# Substitutions in a minibinder against a phage coil-containing protein

The target, a coil-containing protein from an unclassified Caudoviricetes phage, presents a largely helical site where aliphatic and aromatic side chains lie among charged and polar ones. A binder must cover the nonpolar surface without burying polar groups that have no partner. The binder here is a helical miniprotein of 94 residues. All structures, and all judgments of whether binding rises, falls or holds, are computed rather than measured.

Target sequence: MGSTNEYETHLQSLAEHVTEEGLNFVGAEFDHLETGESFTVTVAKTSTVKELNDRVKLLESVLFKHKRFCEEVLSGYEATNFYKETVEVLKGRQSD

Starting binder sequence: MSERARELAEARAEALRAAASLEDDPKLKRFVEKIVADFRVQIAIAEIAERGGSLEDIRRARRILEEAARDYGMYDDVVEFRRRKIDELERRIR

Predicted starting complex, target first:
Amino acid sequence: MGSTNEYETHLQSLAEHVTEEGLNFVGAEFDHLETGESFTVTVAKTSTVKELNDRVKLLESVLFKHKRFCEEVLSGYEATNFYKETVEVLKGRQSD
Amino acid sequence: MSERARELAEARAEALRAAASLEDDPKLKRFVEKIVADFRVQIAIAEIAERGGSLEDIRRARRILEEAARDYGMYDDVVEFRRRKIDELERRIR
Repeated sequence: MGSTNEYETHLQSLAEHVTEEGLNFVGAEFDHLETGESFTVTVAKTSTVKELNDRVKLLESVLFKHKRFCEEVLSGYEATNFYKETVEVLKGRQSD
Repeated sequence: MSERARELAEARAEALRAAASLEDDPKLKRFVEKIVADFRVQIAIAEIAERGGSLEDIRRARRILEEAARDYGMYDDVVEFRRRKIDELERRIR
């Protein structure tokens, strides 16, 4: 059951599922039998992963530029709700 | 167009592309659209501040700010902050 053919067949089945269902990705979770540690397997088209990464980079660029221009404006601007929300969104994007 | 206004226009173009890519996250899309609306106000202010302007330019900047508040739900403290800057620029013209 651990042959390379069976691993490859399983990956191909997951890739077919992604394609046939029009999904962004498909995944499964399993536990390591000896440690109980949980693992995740995810299959996605490479083009989907690249596109999502490009979207993240563009968003981060926009948010950093906005934050910087807010900081360069009058000294009171840092207290505004708009600036505070921008900083919080950026913190969420960097919390990996 | 002043150099600062040009830089802000480029940042606005990036933000518009980001907003277009966020169709599957409407809350974040609307937040980025607020950034776009504020960049538009900042561009109008920068044009007046760096290049000089007319009272017609002031009226246009106020209209853009009012649209940000009405159409994009811009926070009251931001609207007040930008209004005060526009008022200062108008006093310099008079």

Every substitution is made in the binder, on the running best, which is initially the starting design.

1. The first design combines A15R, D38T and F81L. Binder A15, in helix 1, rests on target V62; D38, in helix 2, lies against target F82; and F81, in helix 4, meets target L74 and Y77. Compared with the running best, the combination is predicted to reduce affinity greatly. No reliable bound structure emerges. A long, charged arginine may fit poorly where a methyl group sat, but the three effects cannot be separated.

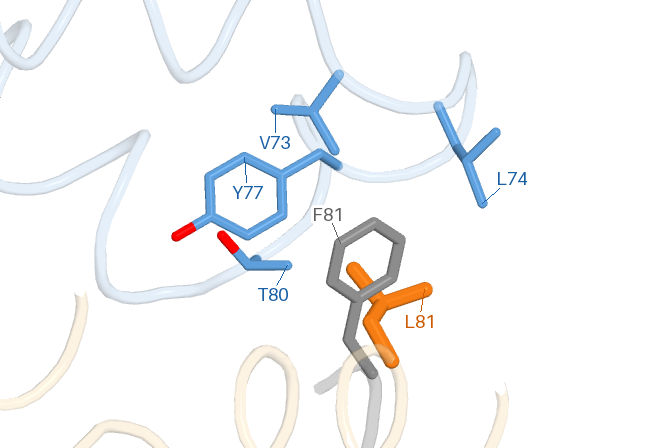
F81L laid onto the starting design's pose near target V73, L74, Y77 and T80, with the old side chain gray, the new one orange and target residues blue. These views use one predicted model apiece and draw its polar contacts as dashes; the text goes by what most predictions agree on, which may be fewer bonds.

2. A18S alters a helix 1 alanine that contacts target L58. For predicted binding, the substitution is very harmful, and the binder cannot be placed with confidence. Serine adds only a hydroxyl, but it probably pays to shed water beside a leucine, and it favors a helix less than alanine does.

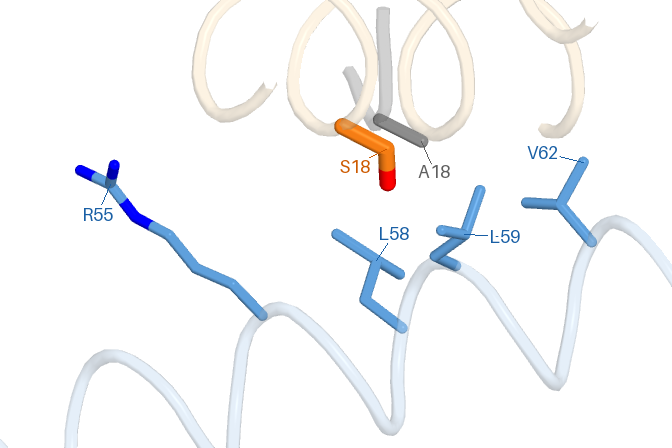
A18S with target R55, L58, L59 and V62.

3. E14W replaces a helix 1 glutamate that lies against target L58 and V62, hydrogen-bonds to S61 and forms a salt bridge with K65. Relative to the running best, it makes the modelled interaction weaker. The binding geometry becomes uncertain. Tryptophan offers more nonpolar surface, but the lost carboxylate, which served both polar partners, likely matters more.

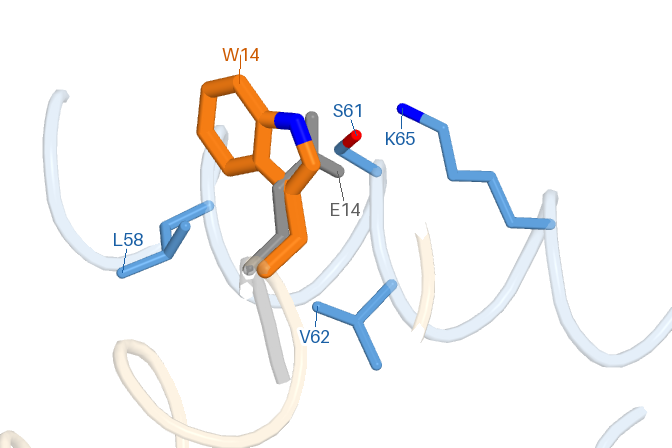
E14W with target L58, S61, V62 and K65.

4. F31L changes a helix 2 phenylalanine nestled among target L63, F82, E85 and T86. It leaves a much weaker binder in the prediction, with no dependable docking arrangement. Leucine is still hydrophobic, so the result suggests that this patch needs the reach and flat face of the phenyl ring.

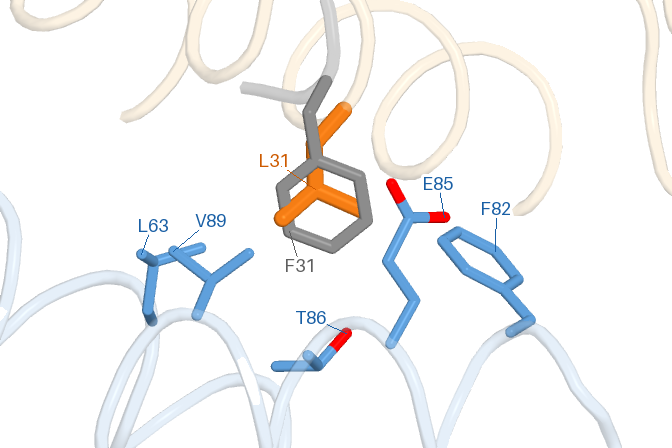
F31L with target L63, F82, E85, T86 and V89.

5. L8F, A18L and F31T are made together. In helix 1, L8 touches target F69 and A18 touches target L58, while F31 occupies the patch around target L63 and F82. The design is predicted to lose much of the running best's affinity. Its placement is unresolved. Two side chains grow and may crowd their partners, while the third shrinks and may leave a gap; this design cannot apportion the loss.

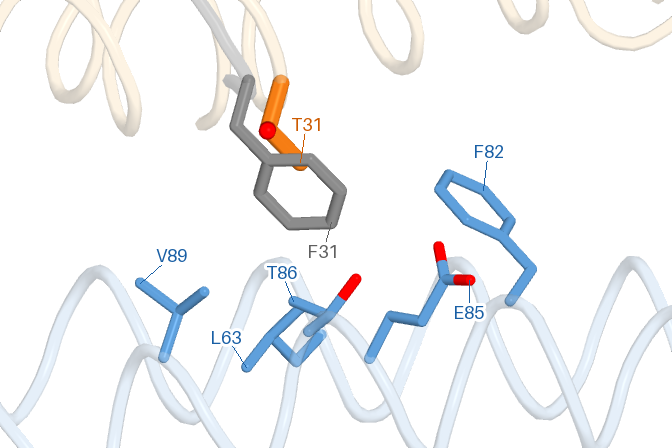
F31T with target L63, F82, E85, T86 and V89.

6. F31L returns with K34A and R82P. Binder F31 and K34, both in helix 2, contact target F82, and binder R82, in helix 4, grazes target V73 and Y77. For binding, the set is computed to be harmful. L31 keeps target F82 and E85 but misses L63 and T86, consistent with a side chain too small for the patch. A34 still touches target F82, whereas P82 has no lasting contact and may distort its helix. Binder D77 also loses its hydrogen bond to the target N81 backbone. Why the loss is milder than with F31L alone is unclear.

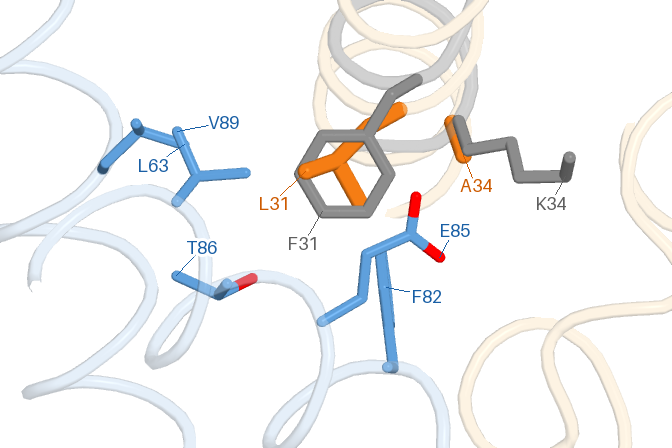
F31L and K34A with target L63, F82, E85, T86 and V89.

7. The next design carries L22A, I35E and D38L. Loop residue L22 only brushes target L59; in helix 2, I35 contacts target H66 and F82, and D38 also meets F82. Relative to the running best, the predicted interaction is far weaker. No trustworthy complex results. Burying a glutamate against an aromatic ring is a plausible cause, although the other substitutions may contribute.

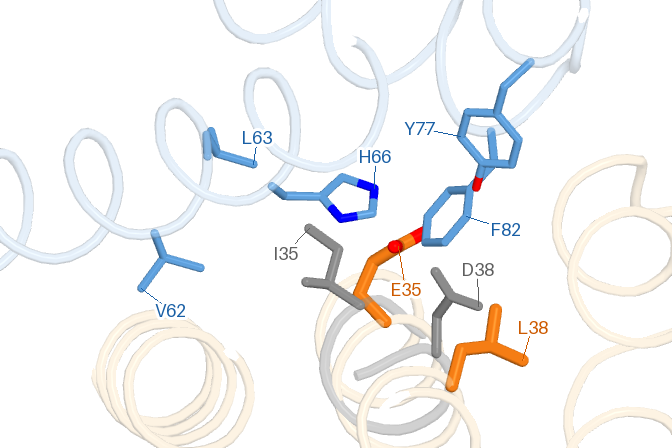
I35E and D38L laid onto the starting design's pose near target V62, L63, H66, Y77 and F82.

8. F31T is now made alone, removing the ring that spans target L63, F82, E85 and T86. It leaves the binder with much lower predicted affinity and no well-defined position on the target. Short, polar threonine presumably cannot fill the space. This substitution could by itself account for the result of design 5, which therefore says little about L8F or A18L.

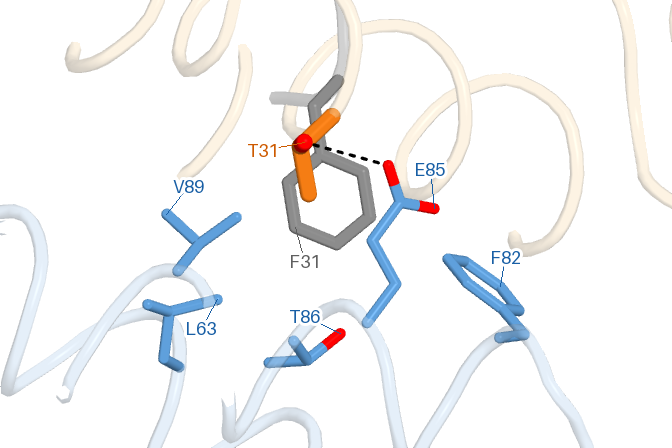
F31T as a single substitution, with target L63, F82, E85, T86 and V89.

9. E14L, F31H and D38V are combined. E14 supplies the polar bonds to target S61 and K65, while F31 and D38 both lie against target F82. Compared with the running best, the design is predicted to reduce affinity sharply. The bound arrangement is again uncertain. Leucine cannot make the glutamate's bonds, and histidine is smaller and more polar than phenylalanine, but none of the three effects is isolated.

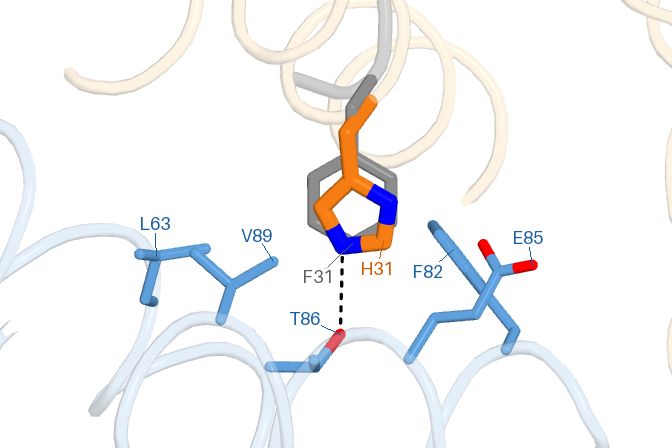
F31H with target L63, F82, E85, T86 and V89.

10. R82N shortens the helix 4 arginine that makes only glancing contact with target V73 and Y77. For predicted binding, the substitution is beneficial, and this design becomes the running best. Binder N82 hydrogen-bonds to target Y77, as binder D38 now does too. Binder R4 reaches target V73 and I35 reaches V62, while F81 loses target L74. A compact amide probably meets the tyrosine at a better distance than the long, flexible arginine did.

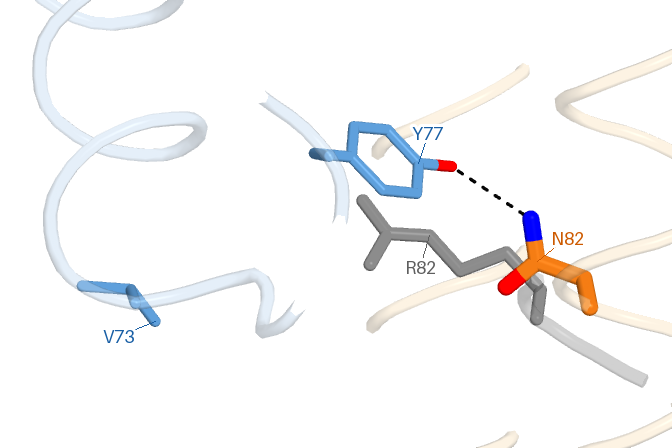
R82N with target V73 and Y77.

11. I35T alters the helix 2 isoleucine that now contacts target V62, H66 and F82. Relative to the running best, it makes the computed interaction much weaker, and no convincing binding mode remains. Threonine keeps the branched shape but is smaller and carries a hydroxyl, which suggests that the position depends on nonpolar bulk.

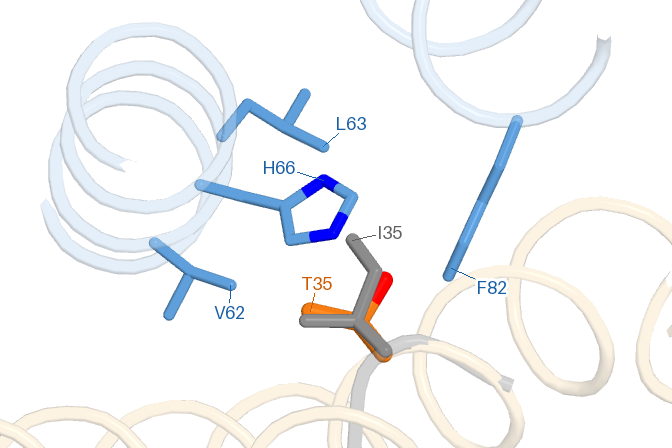
I35T with target V62, L63, H66 and F82.

12. R17E reverses the charge of a helix 1 residue that scarcely reaches target L58. It leaves a binder predicted to be about equally good, and is not carried forward. E17 settles against target L58, while binder A11 loses contact with target F69 and E14 no longer lies against target K65. The position appears peripheral, with little preference for either charge.

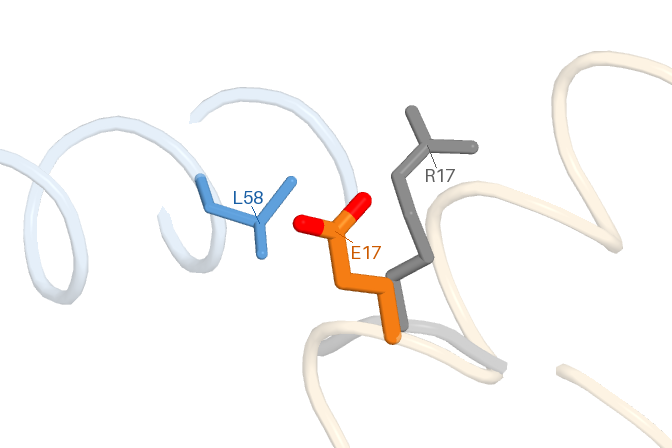
R17E with target L58.

13. A15L enlarges the helix 1 alanine that faces target V62. Compared with the running best, it is predicted to reduce affinity greatly. The model offers no firm placement. Leucine suits valine chemically, so the likely problem is room: a larger side chain may hold the helices apart, as arginine may have done in design 1.

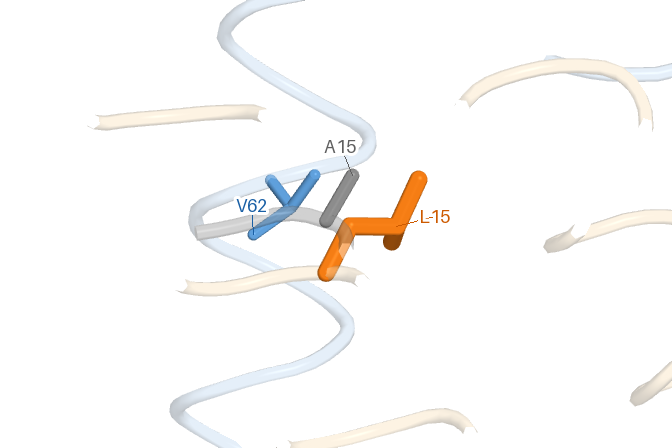
A15L with target V62.

14. V36A, F39Y and F81L are introduced together. In helix 2, V36 has no persistent target contact and F39 meets target H66 and F69; in helix 4, F81 lies along target S75, G76 and Y77. For binding, the combination is predicted to be beneficial, and it becomes the running best, with N82 retained. A36 stays clear of the target, Y39 keeps both partners, and L81 keeps G76 and Y77. Binder K85 now touches target S75 and hydrogen-bonds to its backbone, although binder A15 and I35 lose contact with target V62. The smaller leucine may let helix 4 settle against this target loop, but no single substitution can be credited.

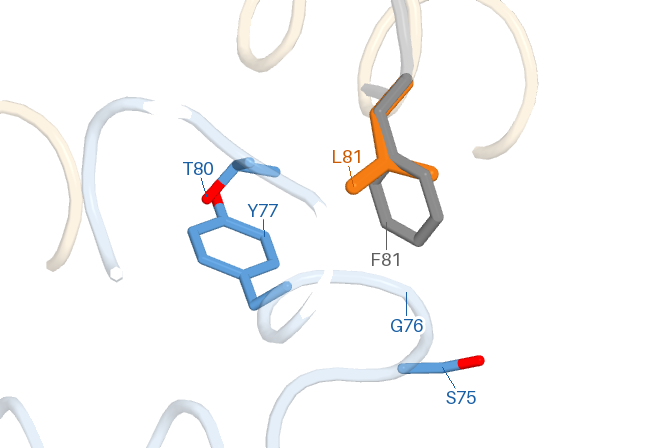
F81L with target S75, G76, Y77 and T80.

15. D24W replaces a loop aspartate that forms a salt bridge with target R55. Relative to the running best, it makes the predicted interaction neither clearly stronger nor weaker, and is not kept. W24 only skims R55. Binder L22 gains contact with target L59, while E14 loses target V62 and its hydrogen bond to S61. The salt bridge is probably exposed to water and contributes little.

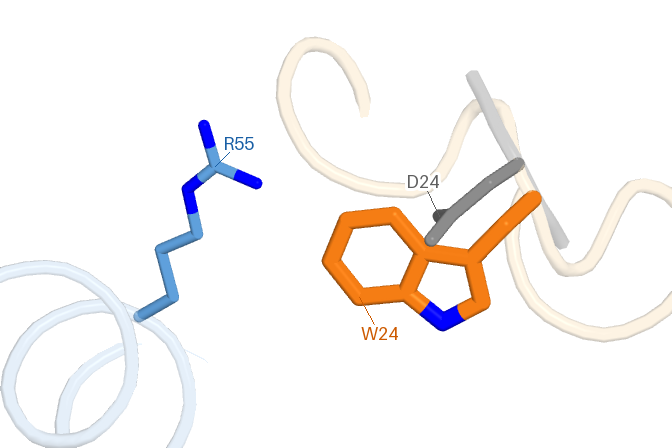
D24W with target R55.

16. R17F, F31W and K34R are made together. R17 lightly touches target L58, F31 now spans target L63, F82, E85, T86 and V89, and K34 contacts target F82. The set leaves a far weaker binder in the model. F17 makes no stable contact, R34 keeps target F82, and W31 loses T86 and V89 despite its size. Helix 1 also appears to shift: binder R4, L8 and A11 leave target V73 and F69, which binder M1 now touches. An oversized indole could explain this rearrangement, but it is not tested alone.

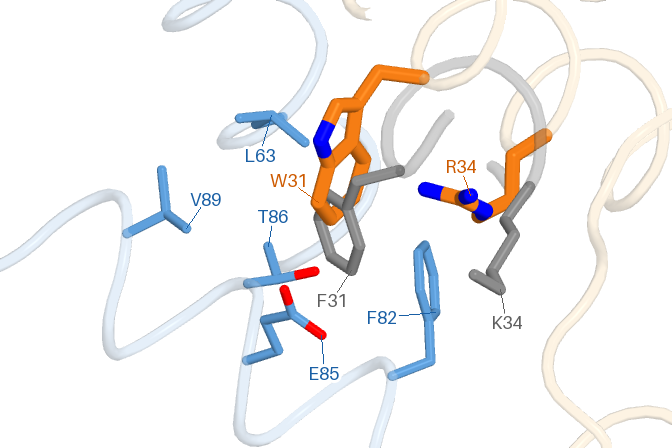
F31W and K34R with target L63, F82, E85, T86 and V89.

17. I35K places a lysine where the helix 2 isoleucine contacts target H66 and F82. Compared with the running best, it is predicted to reduce affinity by a large margin. K35 keeps both partners, adds target L63 and hydrogen-bonds to target H66 and T86. Elsewhere, hydrogen bonds from binder D77 to target N81 and from binder K85 to the target S75 backbone disappear. The new bonds probably fail to repay the cost of burying a charge, in keeping with the other polar replacements here.

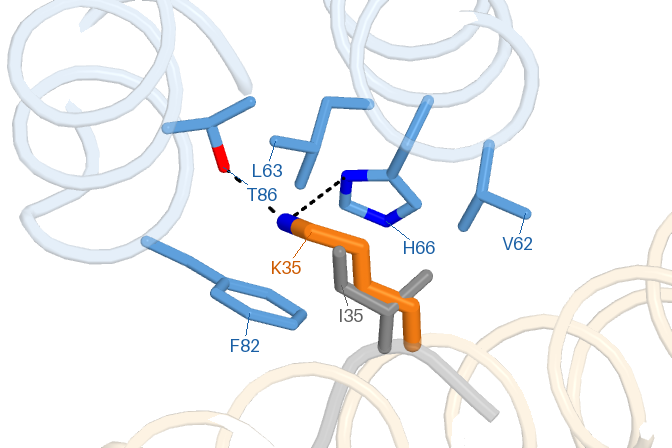
I35K with target V62, L63, H66, F82 and T86.

The best design overall is design 14, which carries V36A, F39Y, F81L and R82N. It is predicted to bind far better than the starting design, and its interface is modelled with confidence.

Final binder sequence: MSERARELAEARAEALRAAASLEDDPKLKRFVEKIAADYRVQIAIAEIAERGGSLEDIRRARRILEEAARDYGMYDDVVELNRRKIDELERRIR

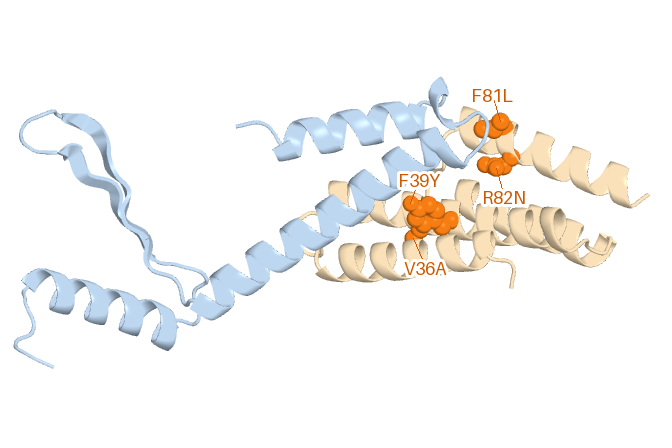
The final complex, with the target pale blue, the binder pale orange and side chains that differ from the start as orange spheres.

The predictions favor a closely fitted nonpolar center, with phenylalanine at binder position 31 and isoleucine at 35 covering target F82 and its neighbors. Along helix 1, they favor alanines at 15 and 18, near target V62 and L58, and a glutamate at 14 to pair with target S61 and K65. Near target Y77, they favor a short hydrogen-bonding asparagine at binder position 82. Tyrosine at 39 and leucine at 81 are supported only as a group with alanine at 36. Binder positions 17 and 24 appear more permissive, each tolerating the one substitution tried there alone. The predictions argue against smaller side chains at 31, bulk at 15, a hydroxyl at 18, and polar or charged groups at 35, even when these form new hydrogen bonds.